Reshaping a nanobody against a Roizmanbacteria protein

The target, the intervening sequence protein from Candidatus Roizmanbacteria: MIRSFRDLEIYNVSFNLMIIIHKEVIKFPLIEKNDLISQMRRASKSIPVNIAEGWAKRVHEKEFKKHLGSALGSANEMEVHLETAKALNYLNKSMSDNLIIKYQRLGGKISNLIKRWKT

The starting nanobody: QVQLQESGGGLVQAGGSLRLSCAASGRTASIYLMGWFRQAPGTEREFVAAIYVSNGRTYYADSVKGRFTISIDKAKNTVYLQMNSLKPEDTAVYYCAAFVRRRKVGSFTYWGQGTQVTVSS

Modelled complex:
């Protein structure tokens, strides 16, 4: 039984990814503090926040899907930022590729929930 | 809403060049990031290039670095991908993506319908 957004796989996956991102971006050069670091912290946090907010509104199908659409958009954004971090050698290729795949999978799960949700 | 229209795809011989365009229309003021992705049959979507609108910084996948150039005409809300020294492995449907910030914490991605690029040997 799902009693809370905390029971959702997509919430837990996105939250765990957010924590990983926050730990990794502090290792980036300080020149990125108000640029790539800030962008990645914002985008990674947006995913679980939008899932939780959307869940609260889930009886209103369009509102839930709107928030899930924002979460999906932020997952796609994280793919770009991780490619950027890889290109700048801020993350090694193995770690970057692993995180990119995880955000792609997360995006796929969010997209499937958008398609399947009916009220 | 943001609508994206790609153009400029086609058939080209290996070693040739193409220039892709992606015109954005609608509520474009909130676009902060634009990029190109591609997908060949039976494969996952692959990152090609990105441009961060606020600072103009550009980034490329290793497979296209030195051959492709992304640029933007902000007045026309149009992003370009200049593709030089094309190889058969560049054959794919190319998609434009625009990333729009809505509110303080969210973003939304708009995708074009894609344009076919075919590179023959």
């Amino acid at each position: 039984m799902i009693r809370s957004f905390r029971d959702l796989e997509i919430y837990n996956v996105s939250f765990n990814l957010m924590i990983i991102i926050h730990k990794e971006v502090i290792k980036f050069p300080l020149i990125e503090k108000n640029d790539l670091i800030s962008q990645m912290r914002r985008a990674s946090k947006s995913i679980p926040v939008n899932i939780a907010e959307g869940w609260a509104k889930r009886v209103h199908e369009k509102e839930f899907k709107k928030h899930l659409g924002s979460a999906l958009g932020s997952a796609n954004e994280m793919e770009v930022h991780l490619e950027t971090a890889k290109a700048l050698n801020y993350l090694n290729k193995s770690m970057s590729d692993n995180l990119i795949i995880k955000y792609q999978r997360l995006g796929g799960k969010i997209s499937n929930l958008i398609k399947r949700w009916k009220t | 809403q943001v609508q994206l229209q790609e153009s400029g795809g086609g058939l080209v011989q290996a070693g040739g060049s193409l220039r892709l365009s992606c015109a954005a229309s609608g509520r474009t003021a909130s676009i902060y990031l634009m990029g190109w992705f591609r997908q060949a049959p039976g494969t996952e979507r692959e990152f090609v290039a990105a441009i961060y609108v606020s600072n103009g910084r550009t980034y490329y996948a290793d497979s296209v670095k030195g051959r492709f150039t992304i640029s933007i005409d902000k007045a026309k809300n149009t992003v370009y991908l200049q593709m030089n020294s094309l190889k058969p492995e560049d054959t794919a449907v190319y998609y434009c993506a625009a990333f729009v910030r809505r509110r303080k914490v969210g973003s939304f991605t708009y995708w074009g319908q894609g344009t076919q690029v075919t590179v023959s040997s």

The site is mostly helical. The target offers acidic side chains at E32, D35 and E77, a stretch of small residues around G69, S70 and G73, and a more nonpolar surface along V80, T84, A87 and L88. Residues are numbered sequentially along each chain, not by an antibody scheme. All structures and binding effects here are computed, not measured. Each round modifies the best design so far, called the reference.

1. Binder Y32, in CDR1, hydrogen-bonds to and lies against target E77, while F108, in CDR3, rests on target G69. Would Y32E with F108I count as affinity maturation? No, predicted affinity erodes. The variant has no reliable placement on the target. Glutamate beside E77 probably brings repulsion, though F108I may share the blame.

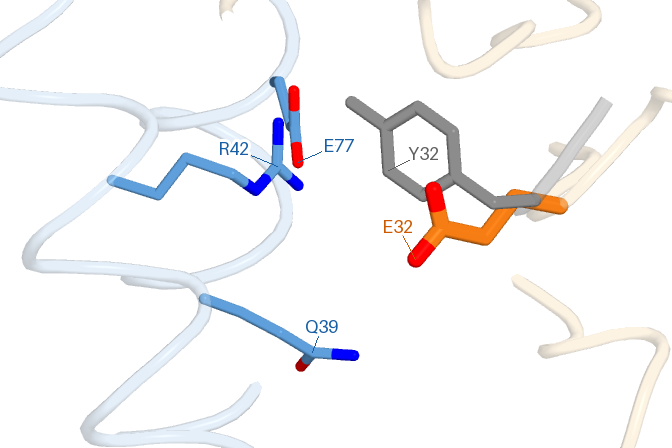
Y32E near target Q39, R42 and E77, with the old side chain gray, the new one orange and target residues blue. Each close-up shows one of several predicted models, with close polar atoms joined by dashes; only those that persist from model to model count as bonds in the text.

2. Binder N55, in CDR2, hydrogen-bonds to target D35. Does N55K help, hurt or do neither? It hurts, by prediction. No convincing complex emerges. Lysine looks a natural partner for aspartate, but its length may not suit the space that asparagine fills.

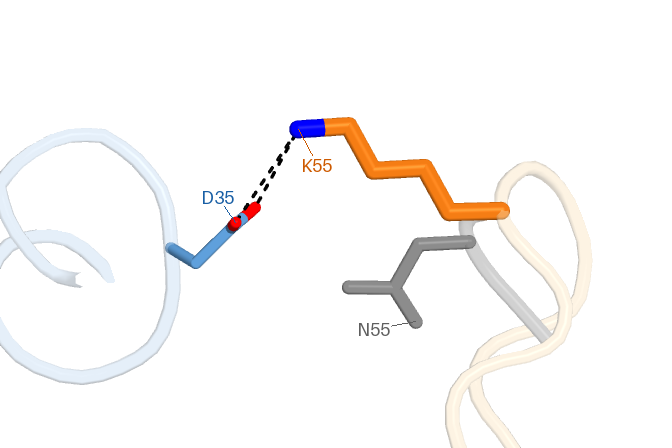
N55K beside target D35.

3. Binder Y32 touches target E77, and binder R57 forms salt bridges with target E32 and D35. What would you anticipate from Y32E with R57Y? A decline in modelled binding. The binding mode becomes uncertain, plausibly because adding a negative charge and removing a positive one both suit an acidic site poorly.

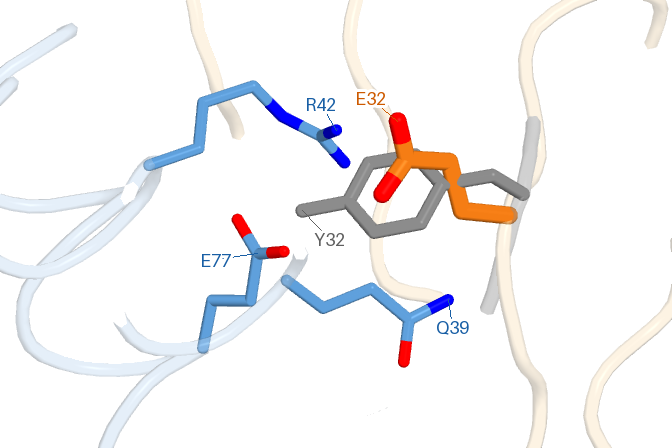
Y32E with target Q39, R42 and E77.

4. Do Y32L and N55I, replacing the hydrogen-bond partners of target E77 and D35, make a better binder? No, it is predicted to be about the same. L32 still leans on E77, while I55 finds no lasting contact, so neither hydrogen bond seems indispensable. The reference stays.

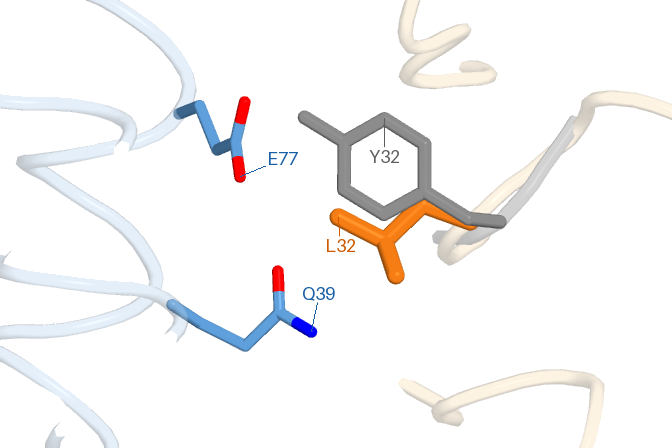
Y32L near target Q39 and E77.

5. Would Y32W with R57S mature affinity, given that the old residues engage target E77 and the target's E32 and D35, respectively? No, computed affinity stays about flat. The nanobody sits differently, with W32 against target E79 and E83 and S57 holding nothing steadily. The new packing may offset the lost salt bridges, but neither substitution is kept.

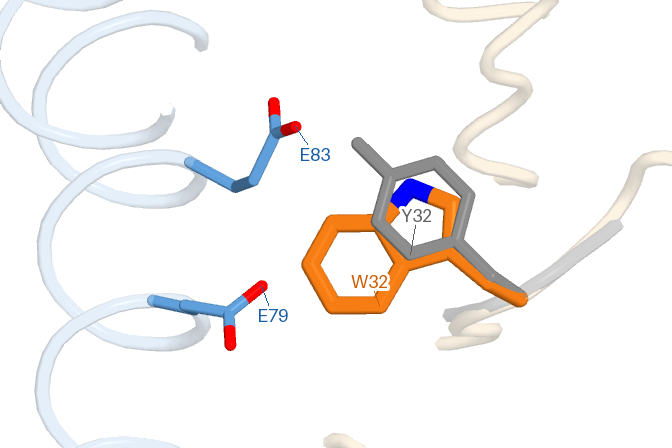
Y32W near target E79 and E83, with the old binder superimposed on the new pose.

6. Binder R103, in CDR3, has no persistent target contact. Is R103Q helpful, harmful or neutral? Harmful, in the prediction. The complex is no longer well defined, which the contacts do not explain.

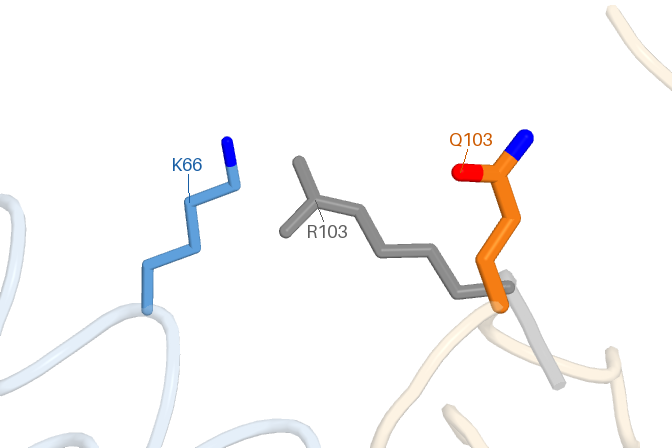
R103Q and target K66, with the variant overlaid on the earlier pose.

7. Binder S107, in CDR3, hydrogen-bonds to target E77. If you tried S107R, what would you expect? A predicted improvement. R107 forms a salt bridge with E77 and a backbone hydrogen bond to target S70, although binder R101 stops resting against target R42. Pairing a charge with E77 is the likely gain. This variant becomes the reference.

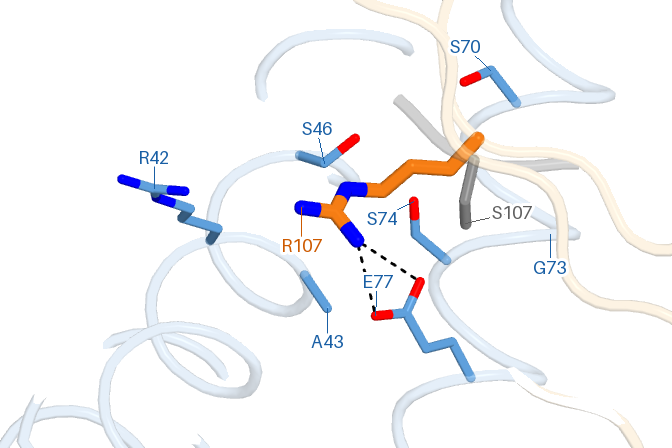
S107R among target R42, S70, S74 and E77.

8. Binder F99, in CDR3, lies across target N76, E77 and V80. Does F99I make a better binder? No, a far worse one by prediction. It has no dependable pose. Isoleucine is hydrophobic too, but probably cannot cover the helix as the broad ring does.

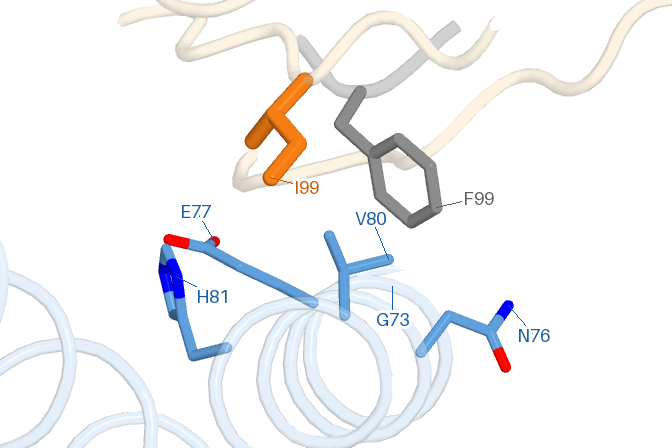
F99I facing target N76, E77 and V80.

9. Binder Y32 still engages target E77, and Y59, in CDR2, sits on target T84 and L88. Would Y32R with Y59F be affinity-maturing? Yes, predicted affinity rises greatly. F59 keeps those contacts and adds target A87, while R32 has no stable partner. Shedding the hydroxyl may let the ring settle onto this largely nonpolar patch, though neither substitution is tested alone. Both enter the reference.

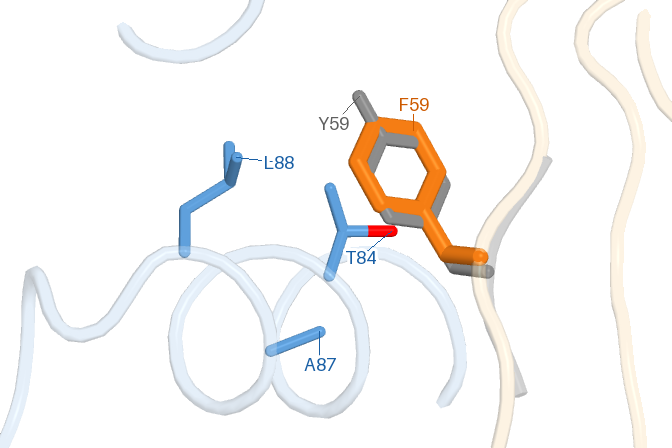
Y59F against target T84, A87 and L88.

10. Binder Y52, in CDR2, nestles against target Q39, H81 and T84, hydrogen-bonding to H81 and T84, while N55 now only grazes target D35. How would you rate Y52S with N55R? It hurts modelled binding badly. No clear complex forms. Serine probably leaves the ring's space empty, and arginine may fit poorly where lysine also fares badly.

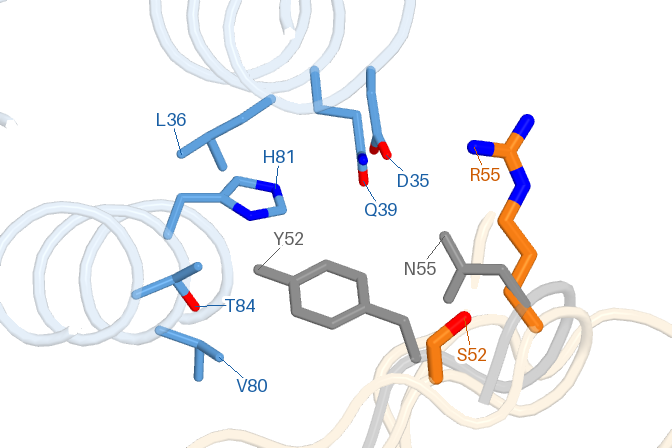
Y52S and N55R near target D35, Q39, H81 and T84, overlaid on the earlier pose.

11. Binder T109, in CDR3, touches and hydrogen-bonds to target N76. What outcome would you anticipate for T109R? A steep predicted decline. The nanobody cannot be placed with confidence. Perhaps this reference cannot accommodate the extra bulk or charge.

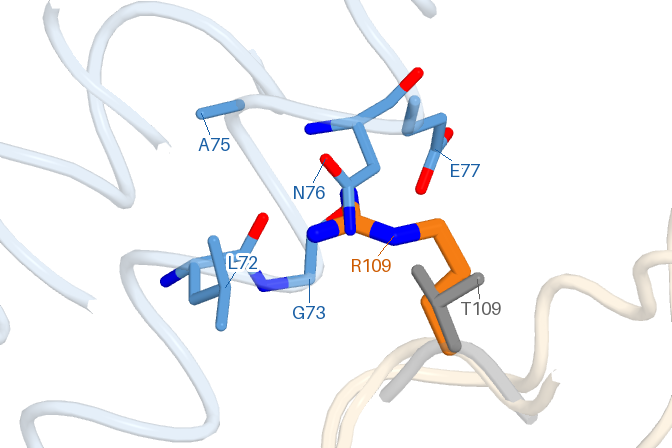
T109R near target G73, N76 and E77, overlaid on the earlier pose.

12. Binder F108 covers target G69 and S70. Does F108D improve the binder? No, the computed result is far worse. The pose is unresolved. These small residues likely offer a flat surface that suits a ring and gives a carboxylate little in return for losing water.

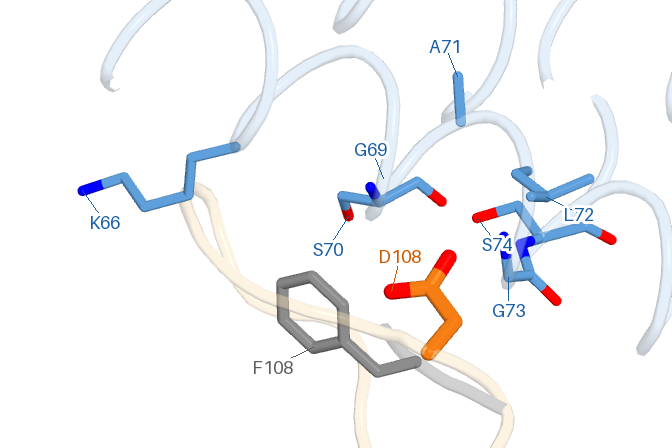
F108D near target G69, S70 and G73, overlaid on the earlier pose.

13. Binder R32 lacks a steady contact, and T109 holds target N76. Would R32F with T109R mature affinity? Yes, by prediction it does. F32 rests on target E77 and R109 keeps the packing and hydrogen bonding with N76, while binder R107 loses its contact with target S74. Only position 32 separates this variant from round 11, so phenylalanine may make R109 tolerable by restoring packing or removing a surplus charge. Whether R109 itself adds anything is unknown. Both are carried forward.

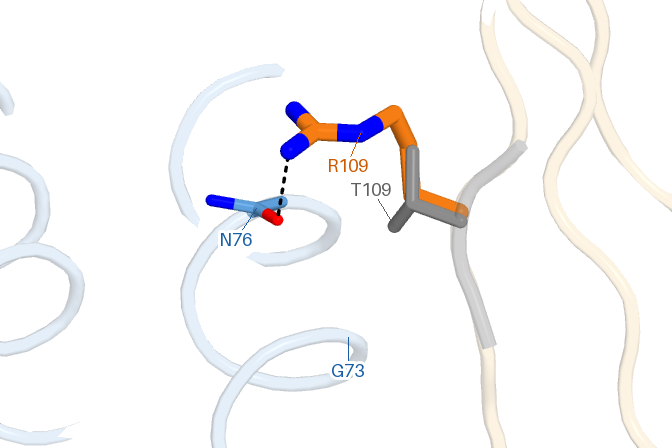
T109R beside target G73 and N76.

14. Binder Y52 meets target Q39, H81 and T84, and F59 meets target T84, A87 and L88. Do Y52I and F59T help, hurt or change nothing? They hurt predicted binding severely. No trustworthy pose remains, probably because smaller, branched side chains cannot replace the rings flanking T84.

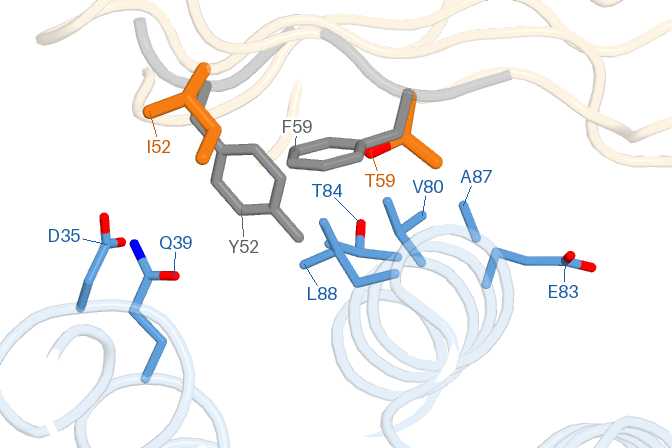
Y52I and F59T near target Q39, T84, A87 and L88, overlaid on the earlier pose.

15. With binder Y52 bonded to target H81 and T84, and R109 to target N76, what would you expect from Y52L with R109K? A large drop in computed binding. The complex is ill defined. Leucine cannot supply tyrosine's hydrogen bonds and lysine lacks arginine's flat, branching tip, so either could be responsible.

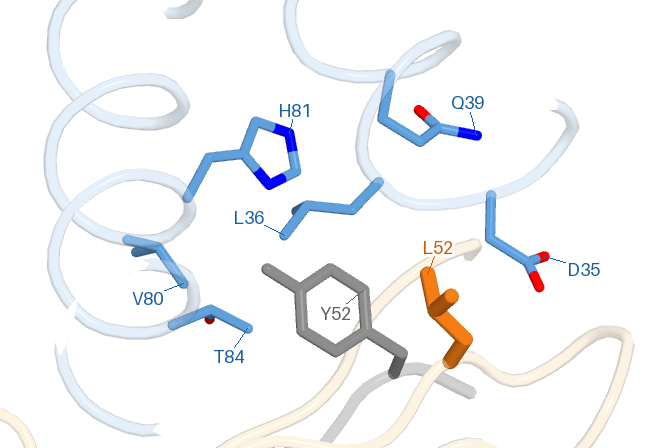
Y52L among target Q39, H81 and T84.

16. Binder N55 hydrogen-bonds to target D35, and R107 engages target R42, S70 and E77. Do N55D and R107K make a better binder? No, a much worse one is predicted. It finds no settled position. Aspartate may repel D35, and lysine may keep the charge without reproducing arginine's reach.

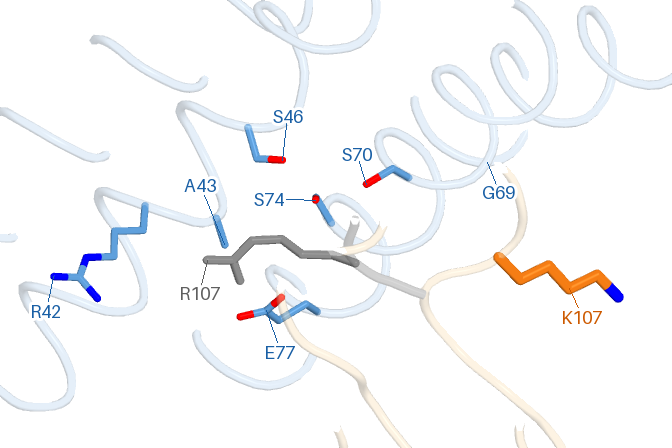
R107K near target R42, S70 and E77, overlaid on the earlier pose.

17. Binder Y52 lies against target Q39, H81 and T84, and F99 against target N76, E77 and V80. Would Y52I with F99L be a maturing change? No, expected affinity erodes sharply. The arrangement on the target is uncertain. Aliphatic side chains seem poor stand-ins for these rings, though their separate costs are unknown.

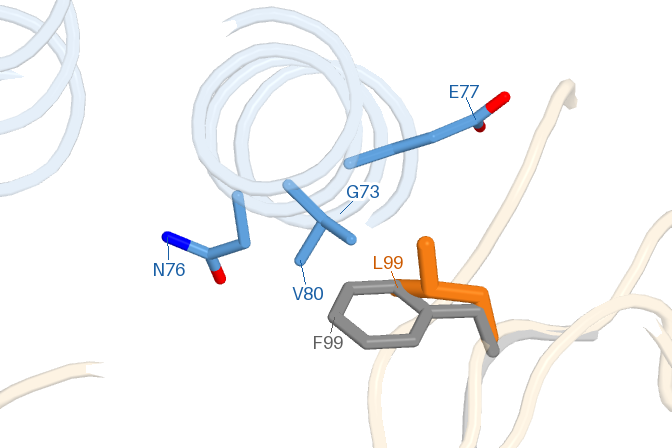
F99L facing target G73, N76, E77 and V80.

The best design is the reference from round 13. It carries Y32F, Y59F, S107R and T109R, has a confidently modelled interface and is predicted to bind far better than the start.

Its sequence: QVQLQESGGGLVQAGGSLRLSCAASGRTASIFLMGWFRQAPGTEREFVAAIYVSNGRTFYADSVKGRFTISIDKAKNTVYLQMNSLKPEDTAVYYCAAFVRRRKVGRFRYWGQGTQVTVSS

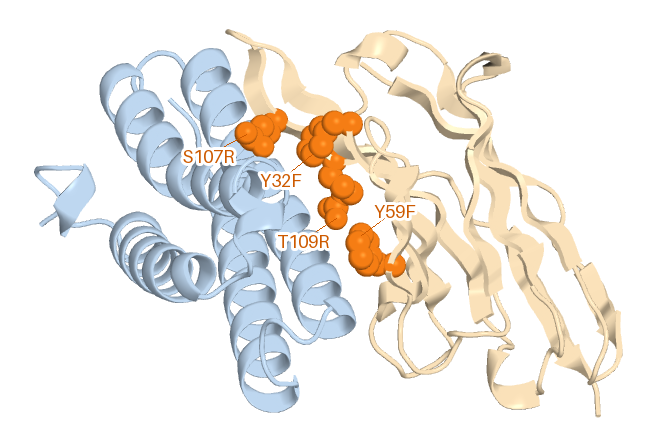
The whole final complex, with the target pale blue, the binder pale orange and side chains that differ from the start as orange spheres.

What, then, does this target want? The predictions favor aromatic rings along its helices: binder F108 over target G69 and S70, F99 across target N76, E77 and V80, and F59 on target T84, A87 and L88. At binder position 52 they favor tyrosine, which both packs and hydrogen-bonds at target H81 and T84. Single substitutions support F99 and F108, whereas the case for Y52 and F59 rests on paired ones.

Around these rings, the favored design meets acids with complementary partners. Binder R107 pairs with target E77, the clearest individual gain, while binder R57 bridges target E32 and D35 and binder N55 hydrogen-bonds to D35. Binder R109 suits target N76 when accompanied by binder F32, but not R32.

The predictions argue against trading the rings at binder positions 52, 59, 99 and 108 for smaller side chains, putting acids at 32, 55 or 108, and replacing R103 with glutamine. They also discourage adding positive charge merely because an acid is near, as lysine at 55 shows.